# Optimizing an antibody Fv against a phage connector protein, step by step

The target is a phage gp6-like head-tail connector protein from Bacteria.

Target sequence: MDELLKEFKARMKIYHSSEDDNLKMILAASKEEIQSLVGMFDLTEYPRGKELIFERGRYAYNDQLEYFYPNFQESILNISIDLMSAGEDNGN

Starting antibody Fv (HC is the heavy chain, LC the light chain, each numbered sequentially): VH: QVQLQQSGDDLVKPGASVKLSCKASGYTFTSYYMDWIKQRPGQGLEWIGRIFPRLGFTYYNEIFKGKATLTVDISSSTAYIQLSSLSSEDSAVYFCARLGNGIAFPAYWGQGTSVTVSS VL: DIQMTQSPASLSASVGETVTITCRTSGDIKSRLAWYQQKQGKSPQLLVYNAKKLADGVPSRFSGSGSVTQYTLKISSLQPEDFGNYYCQHIKGLESTFGGGTKVEIK

A model of the two together, with the target as the first chain:
């Protein structure tokens, strides 16, 4: 989480720590939701999935979460199909 | 056990629209993609499109855009296909099919609904 | 757009024979291919997914092979219940397409 938060803040150009607890909560919710939509993946080994987590986080931070899903519909579908086609152990 | 129960067969007039249903049971409806497939008499299978019930996201085979509209009703665990401006080419059996668990391909199929467009 | 050709369109075989059905694609589909059996008047049944993986409950006399642009369904020791139609299906990105089908008839 701390490395994920550091990366997210750099992406968002947030240079202070006064919102760190809120940003951690946003990232945790984003990670949980994205993985429930597309399946489980290792954030260090699947950059496309990590990008989706960060984009949902950015939308949530800016109070625009209702626009994330339609804007990323094709990405969500593509990543979900990609993970199902690649996975052999469990296809959740 | 997973079951997909499709609506009864229809006899319809050219130019009309029809809405077919596919009621799901035995699983969490919002967790799995649903496909629709067309089969004309004595012909092969044609993929119509896919819907993700949780969010209502759809993707259509290009040849069915403007012909088919996929929707869901989450509260009744039911998927729908609406076919517009019916003609003789639309006479077919229409299947709904759920993707497998961790499988990107249809694994559980409804029994099919036969639509006959009569002049 | 990926073009897909399934062959043969029909074949005749005796019980106990081994048959093969081929699906060829115009580009690499990275083994994202399934095989289905459809008996007359019934819904299709998934046999093989991801080119080689046998679906639950499918007899081991069915096997899938191939990669890149050529994929094969093999039915070893054909049984009476194996006669019917067979289809391949590919997925690339968001699109999906079925092959033209192969009718397997008793000789």
């Amino acid at each position: 989480m701390d490395e994920l938060l550091k990366e997210f803040k750099a992406r968002m150009k947030i240079y202070h720590s006064s919102e760190d607890d809120n940003l951690k909560m946003i990232l945790a919710a984003s990670k949980e939701e994205i993985q429930s939509l597309v399946g489980m993946f290792d954030l260090t080994e699947y950059p496309r999935g990590k990008e989706l987590i960060f984009e949902r986080g950015r939308y949530a931070y800016n109070d625009q979460l209702e626009y994330f899903y339609p804007n990323f519909q094709e990405s969500i579908l593509n990543i979900s199909i990609d993970l199902m086609s690649a996975g052999e152990d469990n296809g959740n | 056990q997973v079951q997909l129960q499709q609506s009864g067969d229809d006899l319809v007039k050219p130019g009309a629209s029809v809405k077919l249903s596919c009621k799901a049971s035995g699983y969490t409806f919002t967790s799995y993609y649903m496909d629709w497939i067309k089969q004309r008499p004595g012909q092969g299978l044609e993929w119509i499109g896919r819907i993700f019930p949780r969010l209502g996201f759809t993707y259509y085979n290009e040849i069915f855009k403007g012909k088919a509209t996929l929707t869901v009703d989450i509260s009744s665990s039911t998927a729908y296909i609406q076919l517009s401006s019916l003609s003789s080419e639309d006479s077919a059996v229409y299947f709904c099919a759920r993707l497998g668990n961790g499988i990107a391909f249809p694994a559980y199929w409804g029994q099919g609904t036969s639509v006959t467009v009569s002049s | 757009d990926i073009q897909m050709t399934q062959s043969p369109a029909s074949l005749s075989a005796s019980v106990g024979e081994t048959v093969t059905i081929t699906c060829r694609t115009s580009g690499d589909i990275k083994s994202r291919l399934a095989w289905y059996q459809q008996k007359q008047g019934k819904s299709p049944q998934l046999l093989v997914y991801n080119a080689k993986k046998l679906a639950d409950g499918v007899p081991s006399r069915f096997s899938g092979s191939g990669s890149v642009t050529q994929y094969t369904l093999k039915i070893s020791s054909l049984q009476p219940e194996d006669f019917g139609n067979y289809y391949c299906q590919h997925i690339k990105g968001l699109e999906s397409t079925f092959g033209g089908g192969t009718k397997v008839e008793i000789k």

Every structure and every binding outcome below is a computed estimate, not a measurement, and would need experiments to confirm it.

## 1. LC G93→M

The first mutation is in CDR-L3 of the light chain. G93 has no side chain to offer, and it only grazes N78 and I81 on the target's helical surface. Methionine puts a long, flexible, apolar side chain there.

In silico, LC G93→M should not alter affinity for the target, so the starting design stays the incumbent.

In the model, M93 now rests against N78. HC Y59 also picks up contacts with Q73 and L77, including a hydrogen bond to the Q73 backbone. These extra contacts bring no predicted gain. One possible reason is that N78 is polar and gives an apolar methionine little to work with.

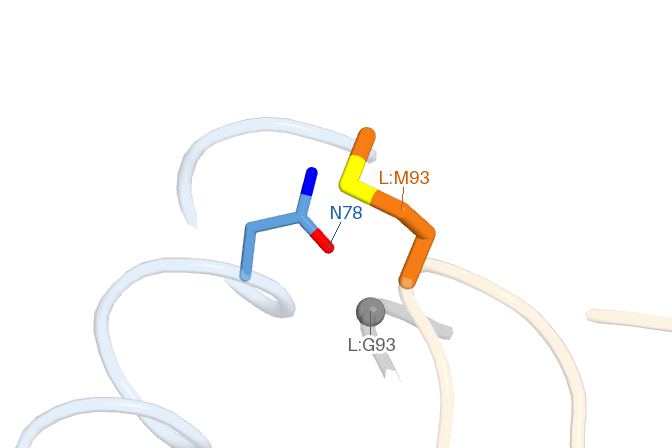
Close-up of LC G93→M beside target residue N78, with the old side chain in gray, the new one in orange and the target in blue. Here and below, any dashes link polar atoms that lie close in one sampled model; the text goes by what most predictions agree on, which may be fewer bonds.

## 2. HC F52→L

F52 sits in CDR-H2, where its aromatic ring packs against the target's L37. Leucine keeps the position greasy but is smaller and has no ring.

The F52→L variant should bind the target about as well as the incumbent, which is kept.

L52 makes only light contact with L37 and L77. The packing looks thinner, yet the prediction barely registers it. Presumably an apolar side chain of moderate size is enough beside these leucines.

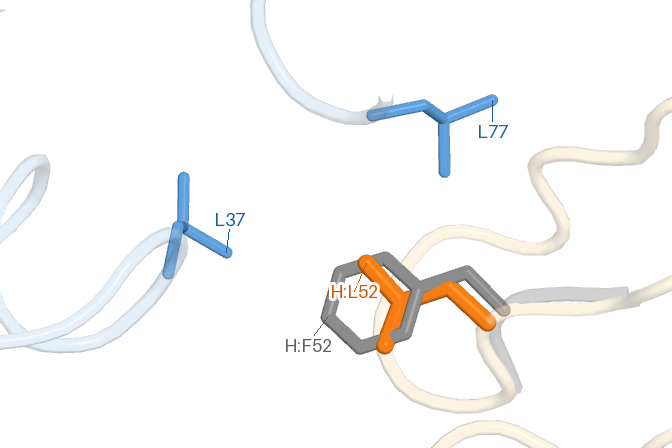
Close-up of HC F52→L with target residues L37 and L77.

## 3. HC F57→S

F57 is also in CDR-H2. It lies across Y69, Q73 and L77 of the target, a mostly apolar patch with one polar neighbor. Serine swaps the large ring for a small polar group.

Predicted binding of the target by this binder deteriorates after F57→S, and the mutation is dropped.

The model can't place the variant reliably, so there are no new contacts to interpret. The likely reason is simple: serine is too small and too polar to replace what the phenylalanine ring covers.

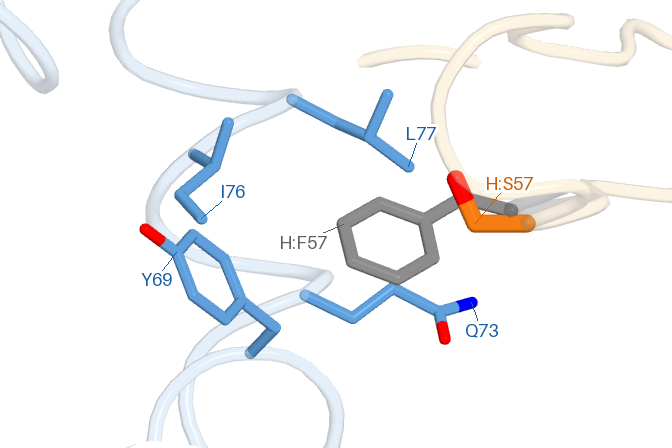
Close-up of HC F57→S, laid onto the earlier design's pose, with target residues Y69, Q73, I76 and L77.

## 4. LC R32→D

R32, in CDR-L1, forms a salt bridge with D82 of the target and also packs against S85. Aspartate is shorter and reverses the charge.

In silico, LC R32→D should lower affinity for the target. The incumbent stands.

No dependable pose comes out for this variant either. The inference here rests on charge: a negative side chain facing the negative D82 replaces an attraction with a repulsion.

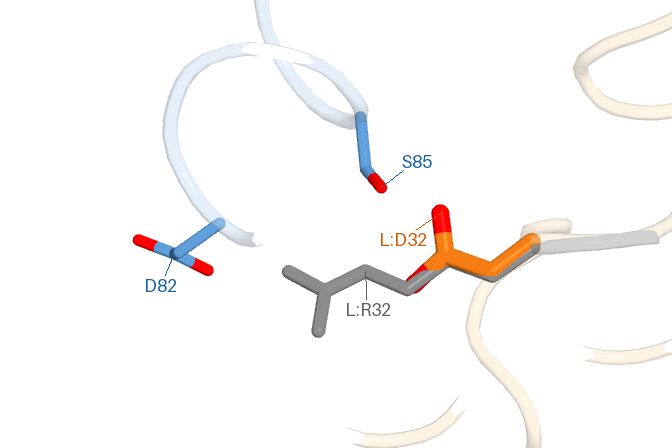
Close-up of LC R32→D, laid onto the earlier design's pose, with target residues D82 and S85.

## 5. HC I103→D

I103 is in CDR-H3 and makes only marginal contact with the target's M84. Aspartate replaces its branched apolar side chain with a charged one.

The I103→D variant should bind the target less tightly than the incumbent, so it isn't carried forward.

The modelled interface is too uncertain to list contacts for D103. A charged group in a spot next to an apolar methionine is probably unfavorable, even though the original contact was slight.

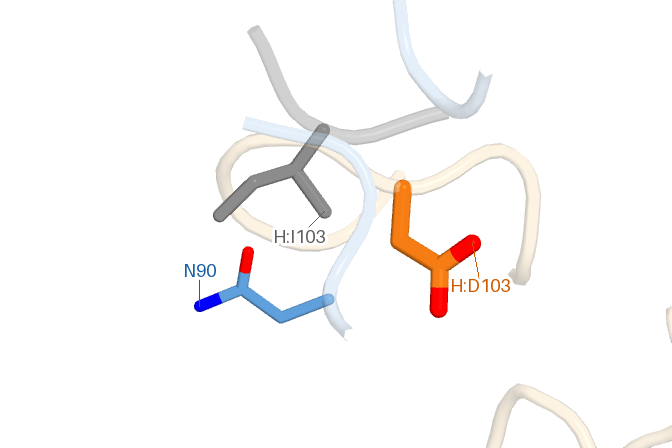
Close-up of HC I103→D with target residue N90.

## 6. HC I103→V

This is the same CDR-H3 position in the same incumbent, with I103 still just brushing M84. Valine is also branched and apolar, only a little smaller.

Predicted binding of the target by this binder remains comparable after I103→V, and the incumbent doesn't change.

V103 keeps the same faint contact with M84, while its neighbor HC L99 now packs on that methionine. The character of the side chain is preserved, which plausibly explains why so little happens.

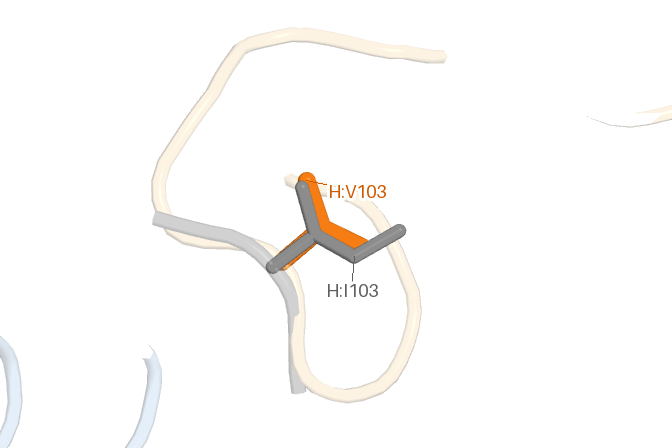
Close-up of HC I103→V, with no target residue close enough to be drawn.

## 7. LC N50→S

N50, in CDR-L2, lies near M84 and S85 of the target without much contact to either. Serine is smaller but still polar and uncharged.

In silico, LC N50→S should not alter affinity for the target. The incumbent remains in place.

The contact list does change. S50 hydrogen-bonds to and packs against E88, in a target loop. HC L99 packs on M84, the backbone of HC A104 hydrogen-bonds to E88, and LC K53 reaches G91. The contacts don't explain why these additions fail to raise predicted affinity.

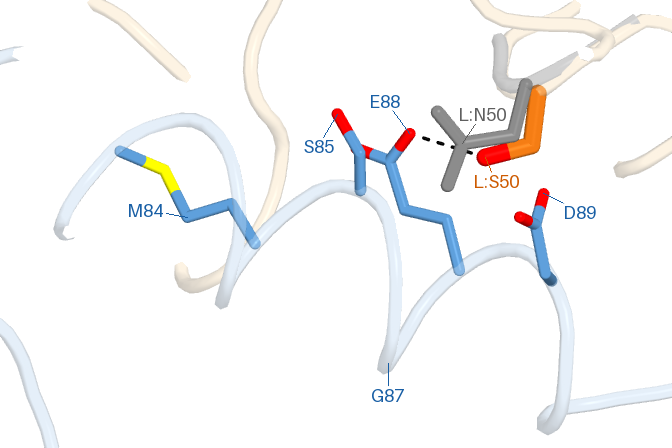
Close-up of LC N50→S with target residues M84, S85, G87, E88 and D89.

## 8. HC L99→W

L99 is in CDR-H3, where it lightly touches I81 and M84, two apolar residues on the target's helical surface. Tryptophan is much larger, aromatic and still mostly apolar.

The L99→W variant should bind the target more tightly than the incumbent. It becomes the new incumbent, so every step from here carries W99.

W99 packs on L77, I81 and M84 together. HC Y59 also gains packing on L77 and a hydrogen bond to the backbone of Q73. A broad apolar side chain covering three apolar target residues is a reasonable explanation for the predicted gain.

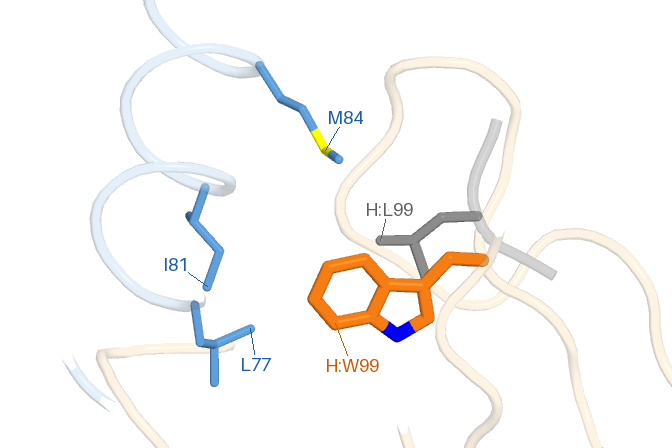
Close-up of HC L99→W with target residues L77, I81 and M84.

## 9. HC Y33→S

Y33 sits in CDR-H1 and, in the current incumbent, packs on L77 of the target. Serine keeps a hydroxyl but loses the aromatic ring.

Predicted binding of the target by this binder deteriorates sharply after Y33→S, and the incumbent is kept.

The model finds no pose worth trusting for S33. Losing the bulk that covers L77 is probably at least part of the problem.

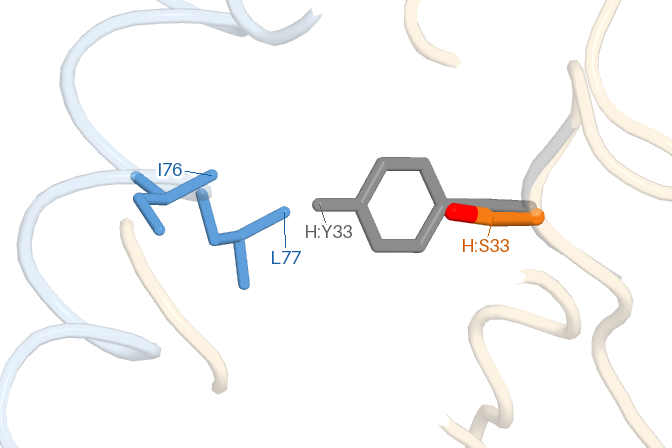
Close-up of HC Y33→S, laid onto the earlier design's pose, with target residues I76 and L77.

## 10. HC W99→Y

Back to CDR-H3, where W99 of the incumbent packs on L77, I81 and M84. Tyrosine is still aromatic, but it is smaller and carries a hydroxyl.

In silico, HC W99→Y should lower affinity for the target. W99 stays.

Y99 keeps only M84. HC Y33 gains packing on S80 and M84 plus a hydrogen bond to S80, but HC Y59 loses its hydrogen bond to the Q73 backbone and its packing on L77, and HC A104 lets go of I81. The smaller ring probably can't span the apolar patch that tryptophan covers.

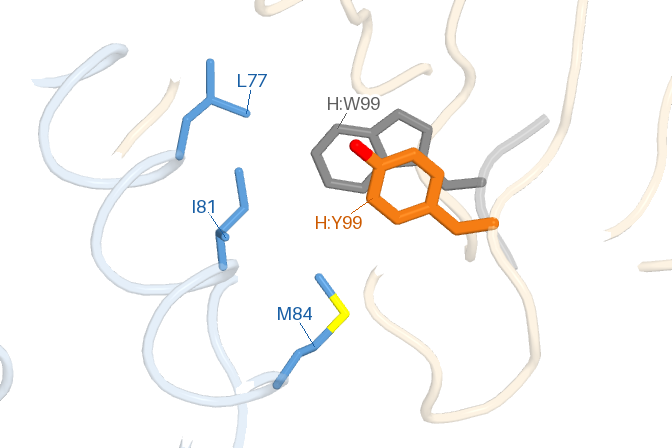
Close-up of HC W99→Y with target residues L77, I81 and M84.

## 11. HC Y33→F

This is the CDR-H1 tyrosine again, packed on L77. Phenylalanine keeps the ring and removes only the hydroxyl.

The Y33→F variant should bind the target far less tightly than the incumbent, which carries on unchanged.

Again, no pose can be relied on. Because the ring is still there, the hydroxyl itself seems to matter. The incumbent's contacts don't show why, since they list only packing for Y33.

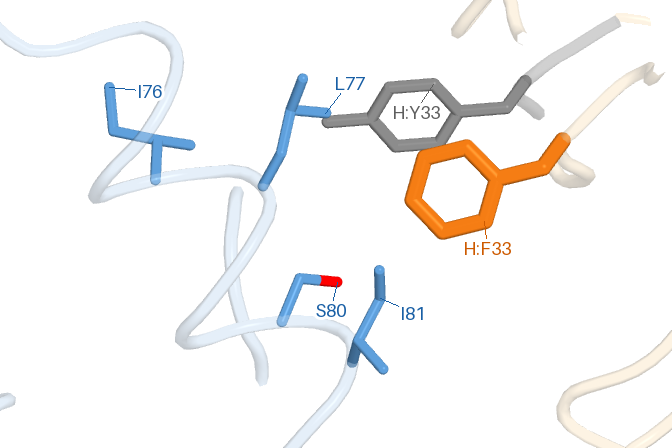
Close-up of HC Y33→F with target residues I76, L77, S80 and I81.

## 12. HC F57→Y

In the incumbent, F57 of CDR-H2 packs on Y69 and Q73. Tyrosine keeps the aromatic ring and adds a hydroxyl.

Predicted binding of the target by this binder deteriorates greatly after F57→Y, and the mutation is rejected.

The model doesn't settle on a credible arrangement. With the ring retained, the added polar hydroxyl is the obvious suspect, although no contact data confirm that.

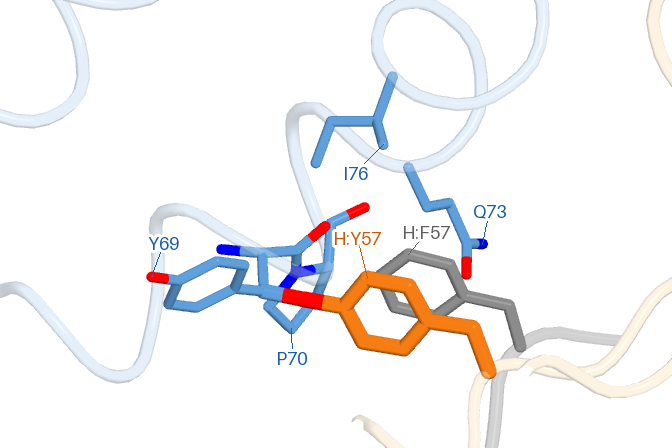
Close-up of HC F57→Y with target residues Y69, P70, Q73 and I76.

## 13. HC F57→R

The position and its contacts are the same, Y69 and Q73. Arginine is long and positively charged, and it has no aromatic ring.

In silico, HC F57→R should lower affinity for the target by a wide margin. F57 is retained.

R57 gets no reliable placement. A full charge is likely a poor substitute for an apolar ring in this pocket of contacts.

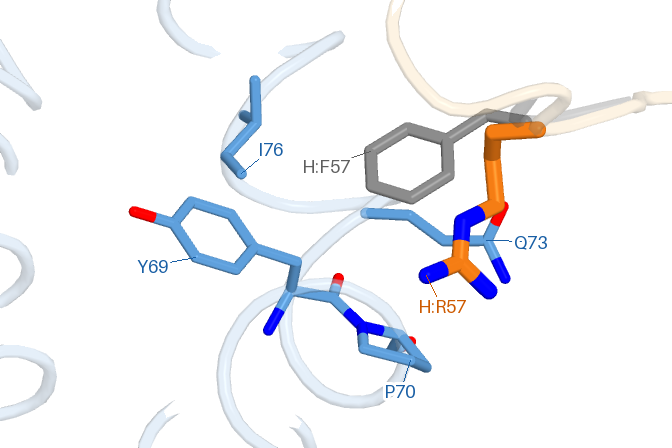
Close-up of HC F57→R, laid onto the earlier design's pose, with target residues Y69, P70, Q73 and I76.

## 14. HC F57→H

F57 still packs on Y69 and Q73 in the incumbent. Histidine offers a smaller aromatic ring, and a polar one.

The F57→H variant should bind the target much less tightly than the incumbent, which stays as it is.

Here too the modelled pose is unreliable. Aromaticity alone doesn't seem to be enough, and the ring's polarity is the likely drawback.

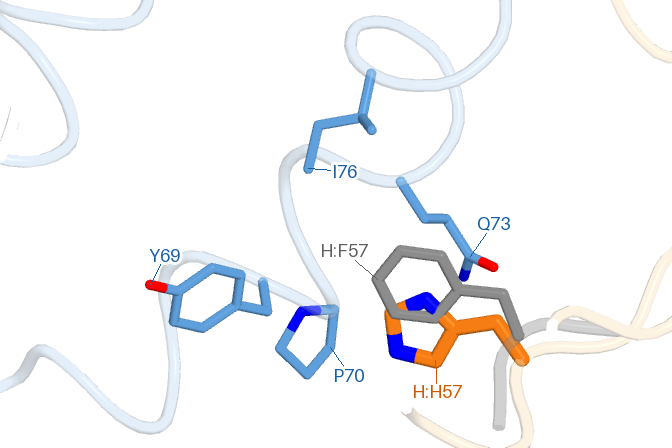
Close-up of HC F57→H, laid onto the earlier design's pose, with target residues Y69, P70, Q73 and I76.

## 15. HC T58→I

T58 is the next residue along CDR-H2, and in the incumbent it has only slight contact with Q73. Isoleucine is similarly branched but larger, with no hydroxyl.

Binding of the target by this binder after T58→I is predicted to improve. The incumbent now carries both W99 and I58.

The backbone of I58 hydrogen-bonds to Q73. That bond doesn't depend on the isoleucine side chain directly, so the contacts give only a partial explanation. The larger apolar side chain may simply suit this stretch of the loop better.

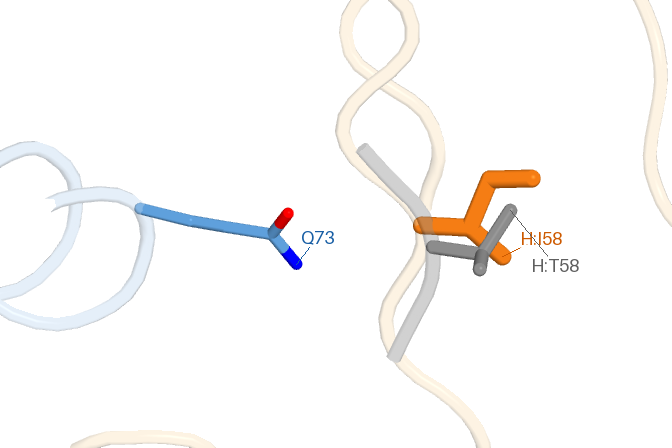
Close-up of HC T58→I with target residue Q73.

## 16. HC Y59→L

Y59, also in CDR-H2, packs on Q73 and L77, and its side chain hydrogen-bonds to the backbone of Q73. Leucine is apolar but has neither the ring nor the hydroxyl.

In silico, HC Y59→L should lower affinity for the target severely, so Y59 is kept.

L59 retains only a weak contact with L77, and the hydrogen bond from the I58 backbone to Q73 disappears as well. The loss of a large aromatic surface is the probable cause.

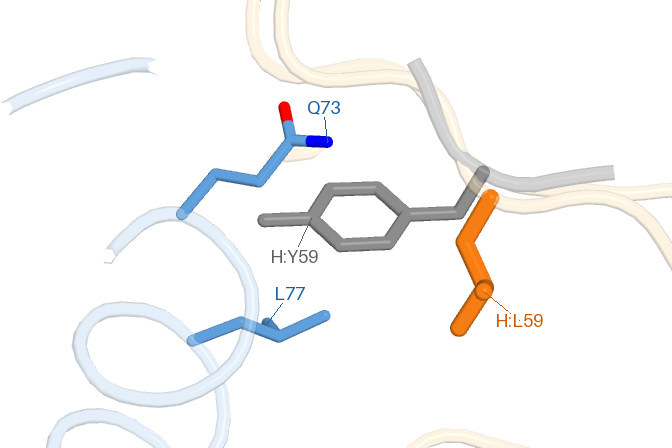
Close-up of HC Y59→L with target residues Q73 and L77.

## 17. HC Y59→F

The same tyrosine, with the same contacts to Q73 and L77, now becomes phenylalanine. The ring stays and the hydroxyl goes.

The Y59→F variant should bind the target as well as the incumbent, which remains in place.

F59 still packs on Q73 and L77. Its own hydrogen bond to the Q73 backbone is gone, and so is the one from the I58 backbone. The prediction hardly moves, which suggests that the ring matters more here than either hydrogen bond.

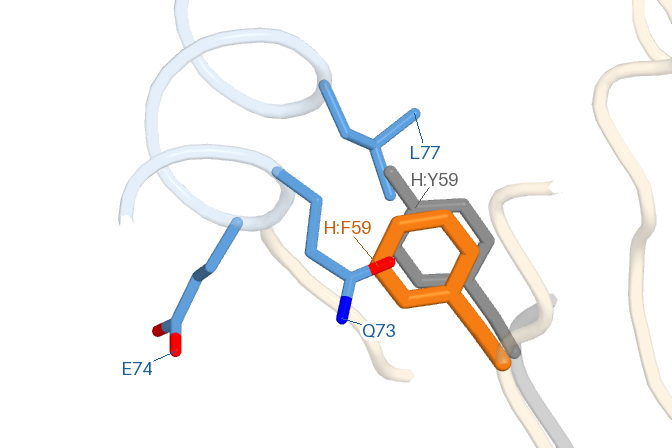
Close-up of HC Y59→F with target residues Q73, E74 and L77.

## 18. LC K92→G

K92 is in CDR-L3 and makes no lasting contact with the target. Glycine removes its long, positively charged side chain altogether.

Predicted binding of the target by this binder improves after K92→G, and the mutation is carried forward.

G92 comes just close enough to touch I81. The contacts explain little of the gain. One plausible reading is that a long charged side chain without a partner was a liability near an apolar residue.

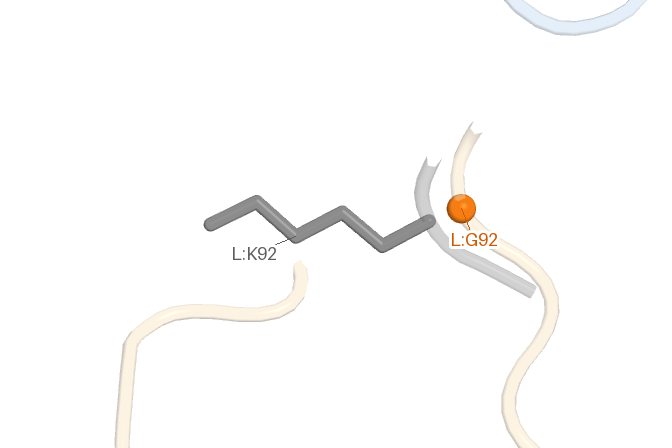
Close-up of LC K92→G, with no target residue close enough to be drawn.

## The final design

The last incumbent is the best design overall. It combines HC L99→W, HC T58→I and LC K92→G, and it is predicted to bind far better than the starting antibody.

Final sequence: VH: QVQLQQSGDDLVKPGASVKLSCKASGYTFTSYYMDWIKQRPGQGLEWIGRIFPRLGFIYYNEIFKGKATLTVDISSSTAYIQLSSLSSEDSAVYFCARWGNGIAFPAYWGQGTSVTVSS VL: DIQMTQSPASLSASVGETVTITCRTSGDIKSRLAWYQQKQGKSPQLLVYNAKKLADGVPSRFSGSGSVTQYTLKISSLQPEDFGNYYCQHIGGLESTFGGGTKVEIK

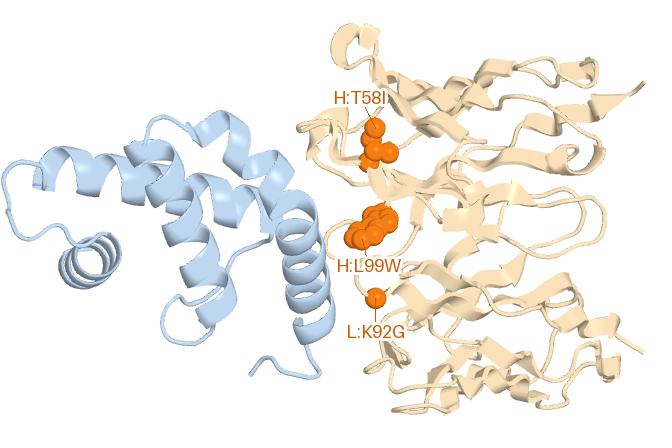
The whole final complex, with the target in pale blue, the binder in pale orange and the side chains that differ from the start as orange spheres.

## What this target wants from a binder

The predictions favor a heavy chain that lays large, mostly apolar side chains over the target's helices. HC 99 is the clearest case: tryptophan, covering L77, I81 and M84, is favored over both leucine and tyrosine. HC 57 wants phenylalanine specifically. Serine, tyrosine, arginine and histidine all do worse there, so avoid polar or charged groups against Y69 and Q73.

The two tyrosines behave differently. HC 33 seems to need the complete tyrosine, because losing either the ring or just the hydroxyl is costly. HC 59 needs the ring over Q73 and L77 but tolerates losing the hydroxyl.

Other positions are more forgiving. HC 52 accepts phenylalanine or leucine near L37, and HC 103 accepts isoleucine or valine but not aspartate. Isoleucine is preferred over threonine at HC 58, for reasons the contacts only partly show.

On the light chain, keep a positive charge at 32 to face D82. Glycine is favored over lysine at 92, while changes at 50 and 93 make little difference. HC R54, which pairs with E33, and LC K53, which packs on E88, look sensible beside those acidic residues, but neither was varied, so their importance is still an assumption.